User: The target is a putative toxin-antitoxin system toxin component of the PIN family, from the Terrabacteria group.

Target sequence: MRVVLDTNVLIAAFITQGVCSDLLEHCLRHHTLIVSEFILAEFRRHLVRKFKYSPGEVNEALELLMLKVKMAVPAELENPVCRDPDDDFILGTALAGSAACIVTGDKDLLSLKKYKEIDIISPAQFGEYEARRQR

Starting antibody Fv, with heavy (H:) and light (L:) chains each numbered sequentially: VH: QVQLVQSGAEVKKPGSSVKVSCKASGGNTSIRNLHWVRQAPGQGLEWMGGILRVFDGTDYNQRFKGRVTITADESTSTAYMELSSLRSEDTAVYYCARELIPPSGPFGLEYWGQGTLVTVSS VL: DIVMTQTPLSLSVTPGQPASISCRSSQSLLDVDGLNLLHWYLQKPGQSPQLLIYFASRRLSGVPDRFSGSGSGTDFTLKISRVEAEDVGVYYCMQEYDSPDTFGQGTKLEIK

Here is the predicted structure of the unmutated complex.
Amino acid sequence: MRVVLDTNVLIAAFITQGVCSDLLEHCLRHHTLIVSEFILAEFRRHLVRKFKYSPGEVNEALELLMLKVKMAVPAELENPVCRDPDDDFILGTALAGSAACIVTGDKDLLSLKKYKEIDIISPAQFGEYEARRQR
Amino acid sequence: QVQLVQSGAEVKKPGSSVKVSCKASGGNTSIRNLHWVRQAPGQGLEWMGGILRVFDGTDYNQRFKGRVTITADESTSTAYMELSSLRSEDTAVYYCARELIPPSGPFGLEYWGQGTLVTVSS
Amino acid sequence: DIVMTQTPLSLSVTPGQPASISCRSSQSLLDVDGLNLLHWYLQKPGQSPQLLIYFASRRLSGVPDRFSGSGSGTDFTLKISRVEAEDVGVYYCMQEYDSPDTFGQGTKLEIK
Repeated sequence: MRVVLDTNVLIAAFITQGVCSDLLEHCLRHHTLIVSEFILAEFRRHLVRKFKYSPGEVNEALELLMLKVKMAVPAELENPVCRDPDDDFILGTALAGSAACIVTGDKDLLSLKKYKEIDIISPAQFGEYEARRQR
Repeated sequence: QVQLVQSGAEVKKPGSSVKVSCKASGGNTSIRNLHWVRQAPGQGLEWMGGILRVFDGTDYNQRFKGRVTITADESTSTAYMELSSLRSEDTAVYYCARELIPPSGPFGLEYWGQGTLVTVSS
Repeated sequence: DIVMTQTPLSLSVTPGQPASISCRSSQSLLDVDGLNLLHWYLQKPGQSPQLLIYFASRRLSGVPDRFSGSGSGTDFTLKISRVEAEDVGVYYCMQEYDSPDTFGQGTKLEIK
């Protein structure tokens, strides 16, 4: 299935070993990951500014990631949806990429539960979600 | 449609501190991805720091580390910049600025406050 | 810190004539996804800065099409095809490639 990982999940997958890194590796192997300029720019910015990686280190990580993902140009939403307008880019990415779900740790996005045909779930929910869709 | 409205001008003595407020109103009132930039009289622009969207973090220009504190109150849509241990060279106009909002993209400082003059003199 | 160098620092132009402002960075601003993390601002007299161009070449909605940005890596150019009186002010380039964000020194545009 086609999956969007929100920026916070992608960041967590790169900075720590655990649920998010296992999820990223699993999705790269078994699903189609959808990203956008917005997601990659947010990923880069936070790794450099919050987590103090060098631009060179982040560029190497991005090069590897970009070989394995599909890019989408975020669709414009008919109306604003999220409290944070930048989260509408996440919804727009998923819509343009025809994603089955968005995986996020962001409570504001999670509170929507669903946008159109796109399910919004936490990293912890992914395993059960995936199993249900395979049936 | 969004406006960033800053607190009024201040006159301060060396060694004191100043806290400038920036309130977002009209349209989207998010203060995430908000930056502070200063301009000394007759000089160029200098980035001081900003609020990061994810993980409630801040990023500071190392020139100001230890003297600058950037905070936010989401309930009032207001950000604050506090500069301590003021010196005469801190005399400047202080701006808050917010990044682009959809559909234009995530970078660039699209919306700027009107500026707050802080004068540091004996 | 990434140093941004603008040339010229002052420019005097007859109305209707073109203007060109150069910005050079001390290191490449080109990201692996092909974006140049470089923006252009105009500060009109007595006003706050305003964004004109982001990602080196993308014009902000509402900015006249006589403004254009070009360049990649370390060398960037802002062009005004036909200067008008309202274009007077100081132009700044800014990089967001690495922390801290840094601005060029500014280029003052005046009308002859």

Advisor: All structures and binding outcomes here come from computation, and none from measurement.

User: What does L:S99Y do?

Advisor: It is predicted to be severely damaging, so the starting design remains the current lead. L:Ser99 in CDR-L3 rests against the target's Arg49. The mutant cannot be placed reliably on the target, which leaves no new contacts to inspect. Tyrosine may simply be too bulky for a space that serine fits.

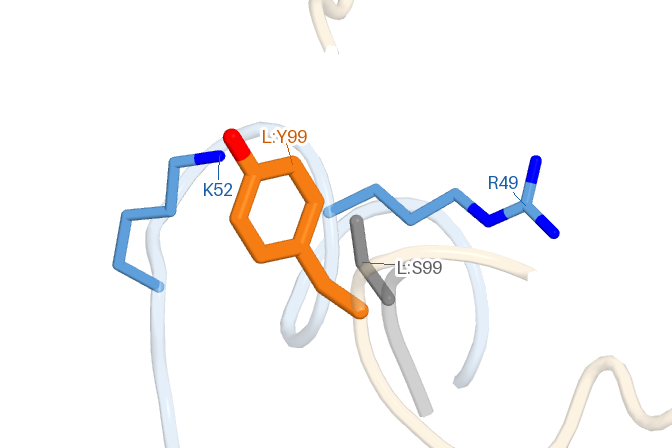
L:S99Y near target Arg49 and Lys52, with the old side chain in gray, the new one in orange and target residues in blue. The close-ups each come from a single predicted structure, whose polar contacts are dashed; the text goes by what most predictions agree on, which may be fewer bonds.

User: How about H:V54N + H:P103W?

Advisor: This pair is predicted to be very harmful and is dropped. H:Val54 in CDR-H2 contacts target Asn8 and His46, while H:Pro103 in CDR-H3 touches target Glu76. No trustworthy binding geometry emerges for the mutant. Burying a polar amide or replacing a rigid proline with a large ring could each be costly, but the effects cannot be separated.

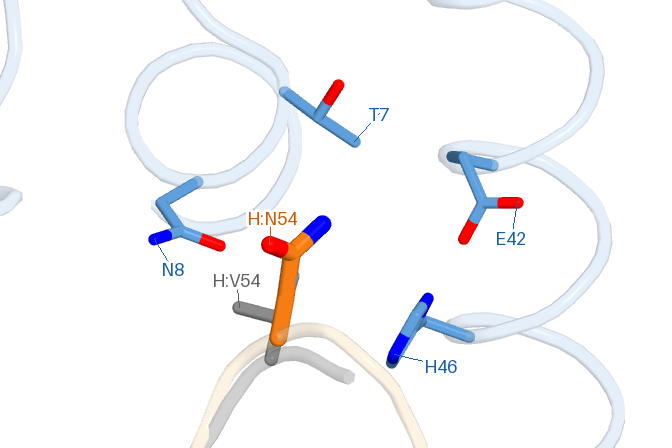
H:V54N with target Thr7, Asn8, Glu42 and His46.

User: And H:F55L + L:V32G?

Advisor: The mutant is predicted to be tolerated, with no real change, and the current lead stays. In CDR-H2, H:Phe55 lies against target Asn8, Ile11 and Phe51; leucine keeps the latter two and adds His46 and Lys50. In CDR-L1, L:Gly32 gives up valine's packing against target Leu62 and Glu63 but makes a backbone hydrogen bond to Asn59. The gains and losses plausibly cancel.

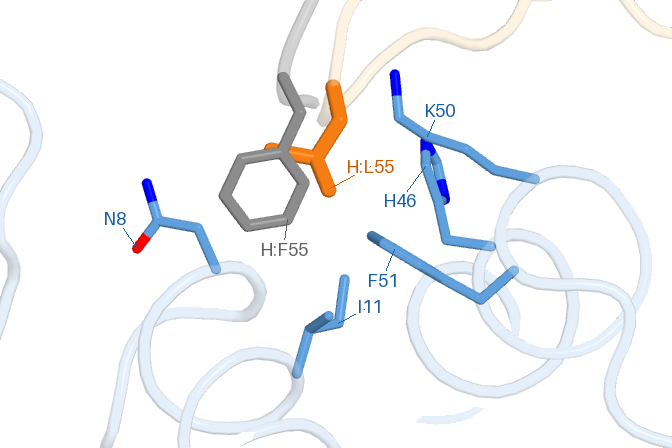
H:F55L with target Asn8, Ile11, His46, Lys50 and Phe51.

User: What happens with L:D33L?

Advisor: It is predicted to be advantageous, and this mutant becomes the current lead. L:Asp33 in CDR-L1 sits against target Met66, and leucine extends that contact to Leu40 and Ala41. These target side chains are all nonpolar, so a hydrocarbon probably suits them better than a carboxylate, which is costly to take out of water.

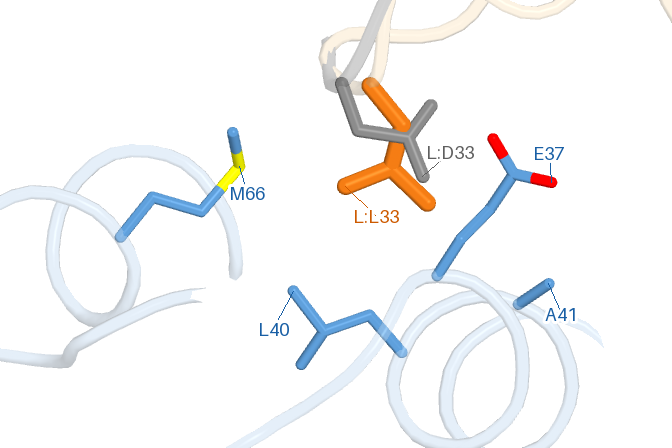
L:D33L with target Glu37, Leu40, Ala41 and Met66.

User: What about H:V54L + H:E99L?

Advisor: Together they are predicted to be helpful, and both join the current lead. H:Leu54 keeps valine's contacts with target Asn8 and His46 and also reaches Thr7. H:Glu99 in CDR-H3 forms a salt bridge with target Arg45 but lies near the similarly charged Glu42, whereas H:Leu99 has no persistent target contact. Fuller packing, relief of repulsion or both may outweigh the lost bridge.

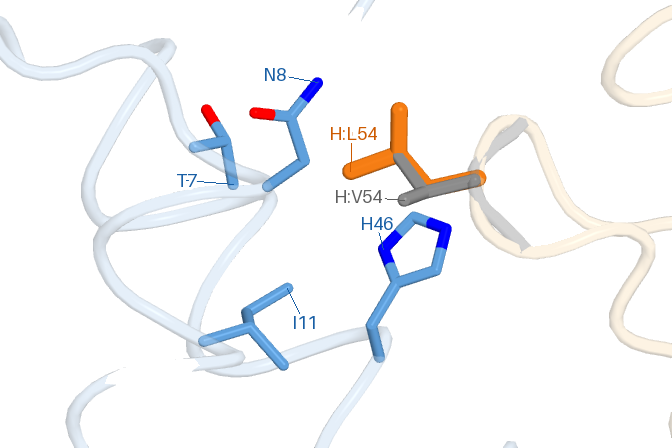
H:V54L with target Thr7, Asn8, Ile11 and His46.

User: How does H:P102T + H:F107Y fare?

Advisor: This CDR-H3 pair is predicted to be advantageous and is carried into the current lead. H:Thr102, like the proline, only grazes the target. H:Phe107 has no stable contact by this stage, while tyrosine settles against target Ala41 and Arg45. Nearby, H:Ser104 gains a hydrogen bond to target Glu37. The loop may be seated better, though neither mutation can take the credit alone.

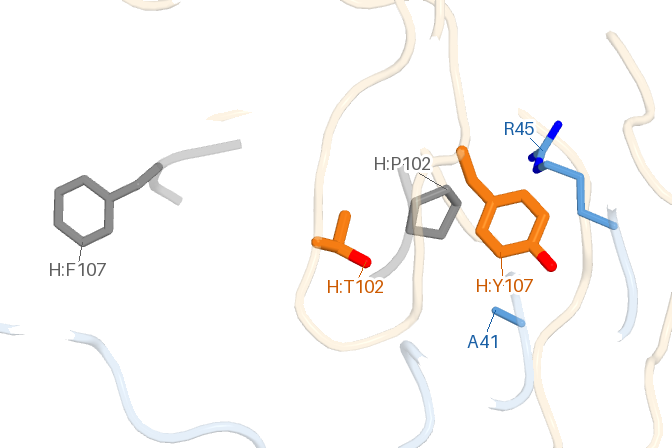
H:P102T + H:F107Y with target Ala41 and Arg45, the old binder overlaid on the new pose.

User: What comes of H:L52W + H:D59A?

Advisor: The combination is predicted to be highly damaging and is not kept. In CDR-H2, tryptophan trades H:Leu52's contact with target Lys50 for Arg45. Alanine still touches target Arg49 but cannot make H:Asp59's salt bridges to Arg49 and Lys52. H:Arg53 also switches from target Asp84 and Asp86 to Asp6 and Asp106. Lost charge pairing and a displaced loop are both possible causes.

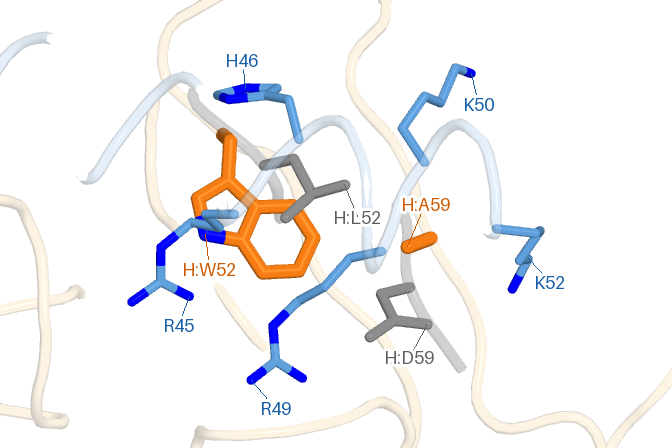
H:L52W + H:D59A with target Arg45, His46, Arg49, Lys50 and Lys52.

User: And L:E96D?

Advisor: It is predicted to be harmless but neutral, leaving the current lead unchanged. The shorter acid in CDR-L3 retains the backbone hydrogen bond to target Arg49 and loses the salt bridge to Arg45, which suggests that this bridge is dispensable.

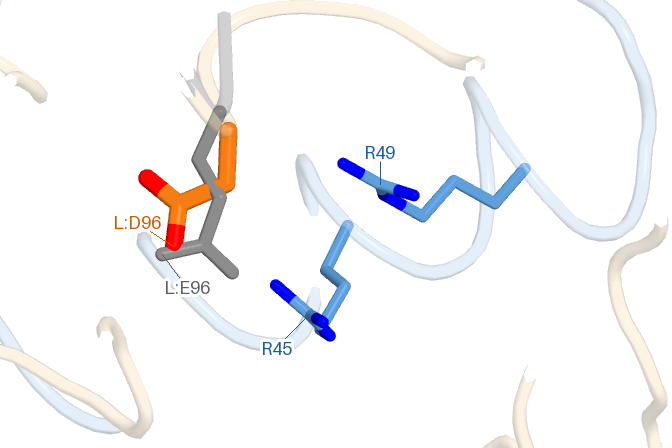
L:E96D with target Arg45 and Arg49.

User: What does H:F55L + H:D59R do?

Advisor: This mutant is predicted to be severely harmful and is set aside. H:Leu55 touches target Lys50 and Phe51 but loses Asn8 and Ile11. H:Arg59 hydrogen-bonds to the backbone of target Arg49, yet forfeits the aspartate's salt bridges and brings positive charge near Lys52. The charge reversal is the likelier cause, since H:F55L is tolerated in an earlier mutant, albeit in a different background.

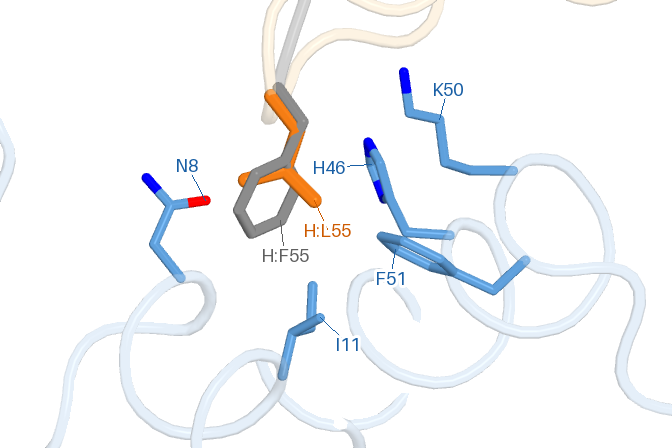
H:F55L with target Asn8, Ile11, His46, Lys50 and Phe51.

User: How about H:G57L + L:Y97N?

Advisor: The pair is predicted to be harmful, so the current lead holds. H:Leu57 in CDR-H2 leans on target Lys50, which glycine only brushes. In CDR-L3, L:Asn97 hydrogen-bonds to target Arg44 but lacks tyrosine's packing against Arg44 and Pro55 and its hydrogen bond to Asn59. H:Phe55 also leaves target Phe51, so the cost could arise in either loop.

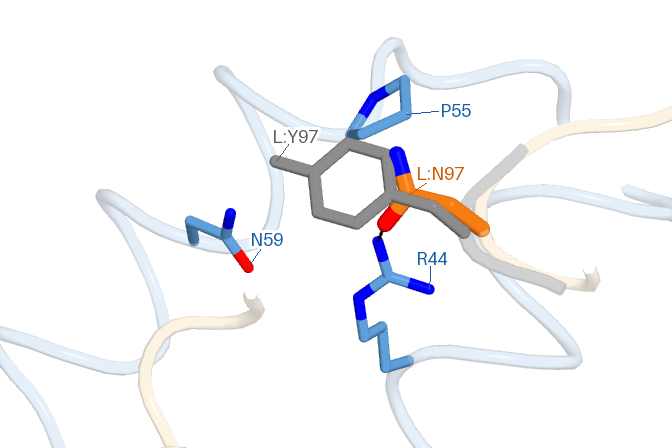
L:Y97N with target Arg44, Pro55 and Asn59.

User: What is the effect of H:I31L?

Advisor: Essentially none: it is predicted to be tolerated and is not adopted. Neither side chain at this CDR-H1 position engages the target consistently, and the two are alike in size and chemistry.

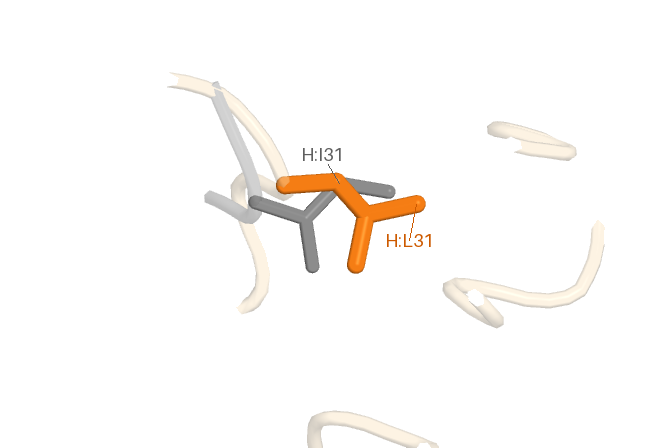
H:I31L, with no target residue near enough to draw.

User: And H:G57Q + L:D98Q?

Advisor: These are predicted to be strongly damaging, and neither is retained. H:Gln57 gains a hydrogen bond to target Lys50, while L:Gln98 in CDR-L3 loosens the aspartate's contact with target Pro55. Elsewhere, H:Phe55 loses target Phe51, and hydrogen bonds vanish from L:Glu96 to target Arg49 and from L:Tyr97 to target Asn59. Both mutants that replace H:Gly57 lose the Phe51 contact, hinting that a side chain there disturbs CDR-H2.

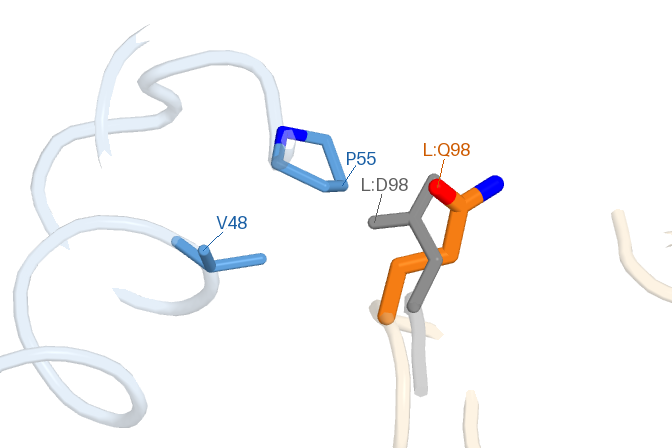
L:D98Q with target Val48 and Pro55.

User: What happens with H:S30G + H:T102I?

Advisor: The mutant is predicted to be damaging and does not replace the current lead. In CDR-H1, H:Gly30 skims target Arg83 instead of Asp84 and Pro85. H:Ile102 adds packing against target Glu37 and Phe38. However, H:Asn33 and H:Arg53 lose their polar links to target Asp86, which pairs with H:Arg98 instead. That rearrangement may cost more than the packing returns.

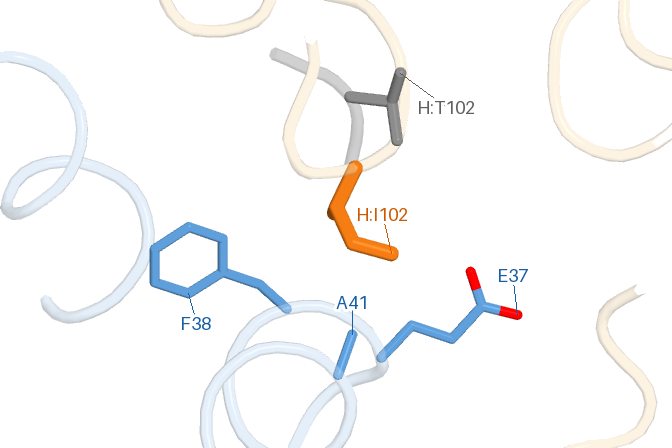
H:T102I with target Glu37, Phe38 and Ala41.

User: What about H:D59Y?

Advisor: It is predicted to be harmful, so aspartate stays. Tyrosine touches and hydrogen-bonds to target Arg49, but the salt bridges to Arg49 and Lys52 disappear. As a lone mutation, this is the clearest sign that the position prefers negative charge, and it agrees with the alanine and arginine mutants.

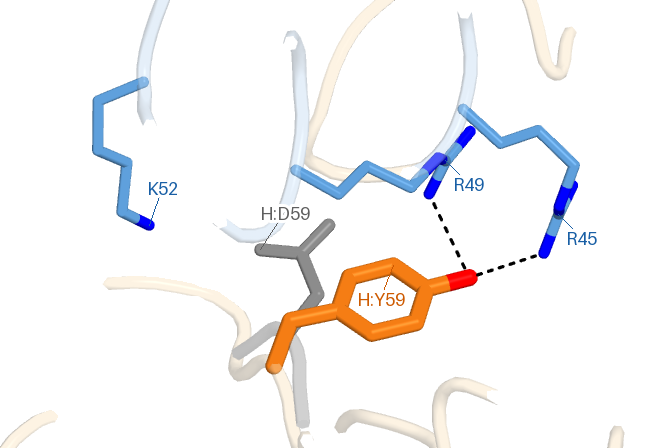
H:D59Y with target Arg45, Arg49 and Lys52.

User: How does H:R53H + H:S104D fare?

Advisor: It is predicted to be harmless, about level with the current lead, which stays. H:Arg53 in CDR-H2 forms salt bridges with target Glu42, Asp84, Asp86 and Asp87; histidine rests against Asp86 and hydrogen-bonds to the others. H:Asp104 exchanges serine's hydrogen bond to target Glu37 for a close approach of like charges. The contacts do not explain why this costs so little.

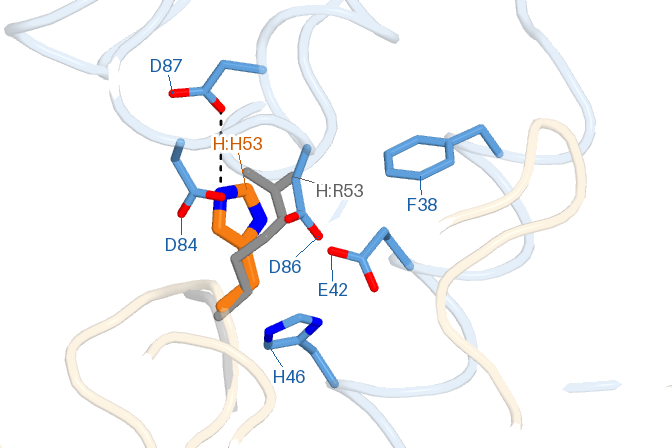
H:R53H with target Phe38, Glu42, His46, Asp84, Asp86 and Asp87.

User: And H:I101F + H:Y107V?

Advisor: This CDR-H3 pair is predicted to be tolerated, without gain, and is not carried forward. H:Phe101 keeps isoleucine's contact with target Asp86 and swaps Phe89 for Pro85. H:Val107 loses target Ala41 and Arg45, although L:Leu33 picks up Ala41. The tyrosine's contacts therefore seem replaceable in this setting.

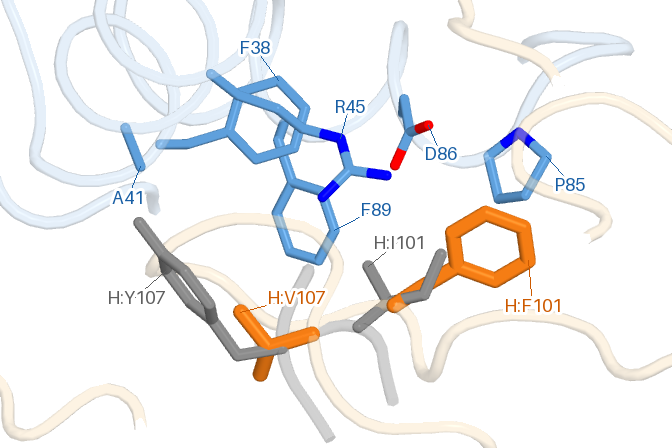
H:I101F + H:Y107V with target Phe38, Ala41, Arg45, Pro85, Asp86 and Phe89.

User: What does H:S30N do?

Advisor: It is predicted to be harmless, making no appreciable difference, so serine remains. Asparagine hydrogen-bonds to target Asp84 and lies against Pro85, both of which serine only grazes. The new bond may do little more than replace one with water.

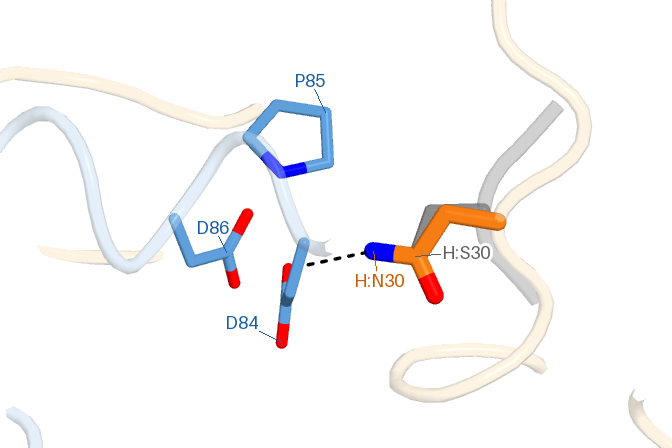
H:S30N with target Asp84, Pro85 and Asp86.

User: Which design is best overall?

Advisor: The current lead, carrying H:V54L + H:E99L + H:P102T + H:F107Y + L:D33L. It is predicted to bind far better than the start, and its interface is modelled with confidence.

Its sequence: VH: QVQLVQSGAEVKKPGSSVKVSCKASGGNTSIRNLHWVRQAPGQGLEWMGGILRLFDGTDYNQRFKGRVTITADESTSTAYMELSSLRSEDTAVYYCARLLITPSGPYGLEYWGQGTLVTVSS VL: DIVMTQTPLSLSVTPGQPASISCRSSQSLLDVLGLNLLHWYLQKPGQSPQLLIYFASRRLSGVPDRFSGSGSGTDFTLKISRVEAEDVGVYYCMQEYDSPDTFGQGTKLEIK

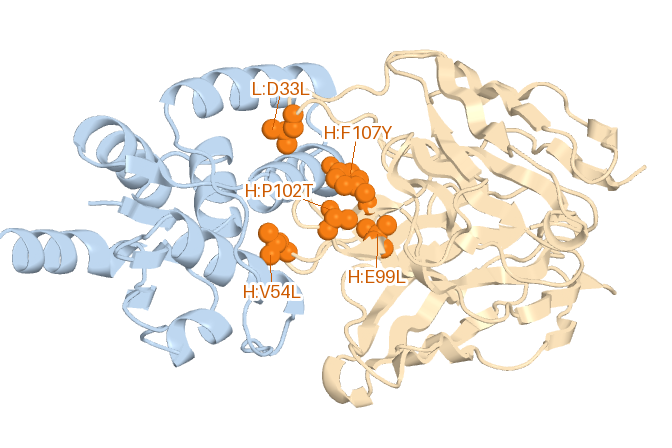
The whole final complex, with the target in pale blue, the binder in pale orange and side chains that differ from the start as orange spheres.

User: What does this target want from a binder?

Advisor: The predictions favor nonpolar side chains at L:33, where leucine meets target Leu40 and Met66, and at H:54 and H:55, around target Asn8, Ile11, His46 and Phe51. They favor an acid at H:59, facing target Arg49 and Lys52, and a hydrogen-bond donor such as arginine or histidine at H:53, facing target Glu42, Asp84, Asp86 and Asp87. The preferences at L:33 and H:59 are the firmest, because single mutations isolate them.

More tentatively, they favor L:Tyr97 against target Arg44 and Pro55, an uncharged H:99, and H:Thr102 together with H:Tyr107. They argue against tyrosine at L:99 and against removing the charge of H:Asp59. Paired mutants also cast suspicion on tryptophan at H:52 or H:103, asparagine at H:54, glutamine at L:98 and larger residues in place of H:Gly57. An added contact is not expected to help much if it pulls neighboring residues off their partners.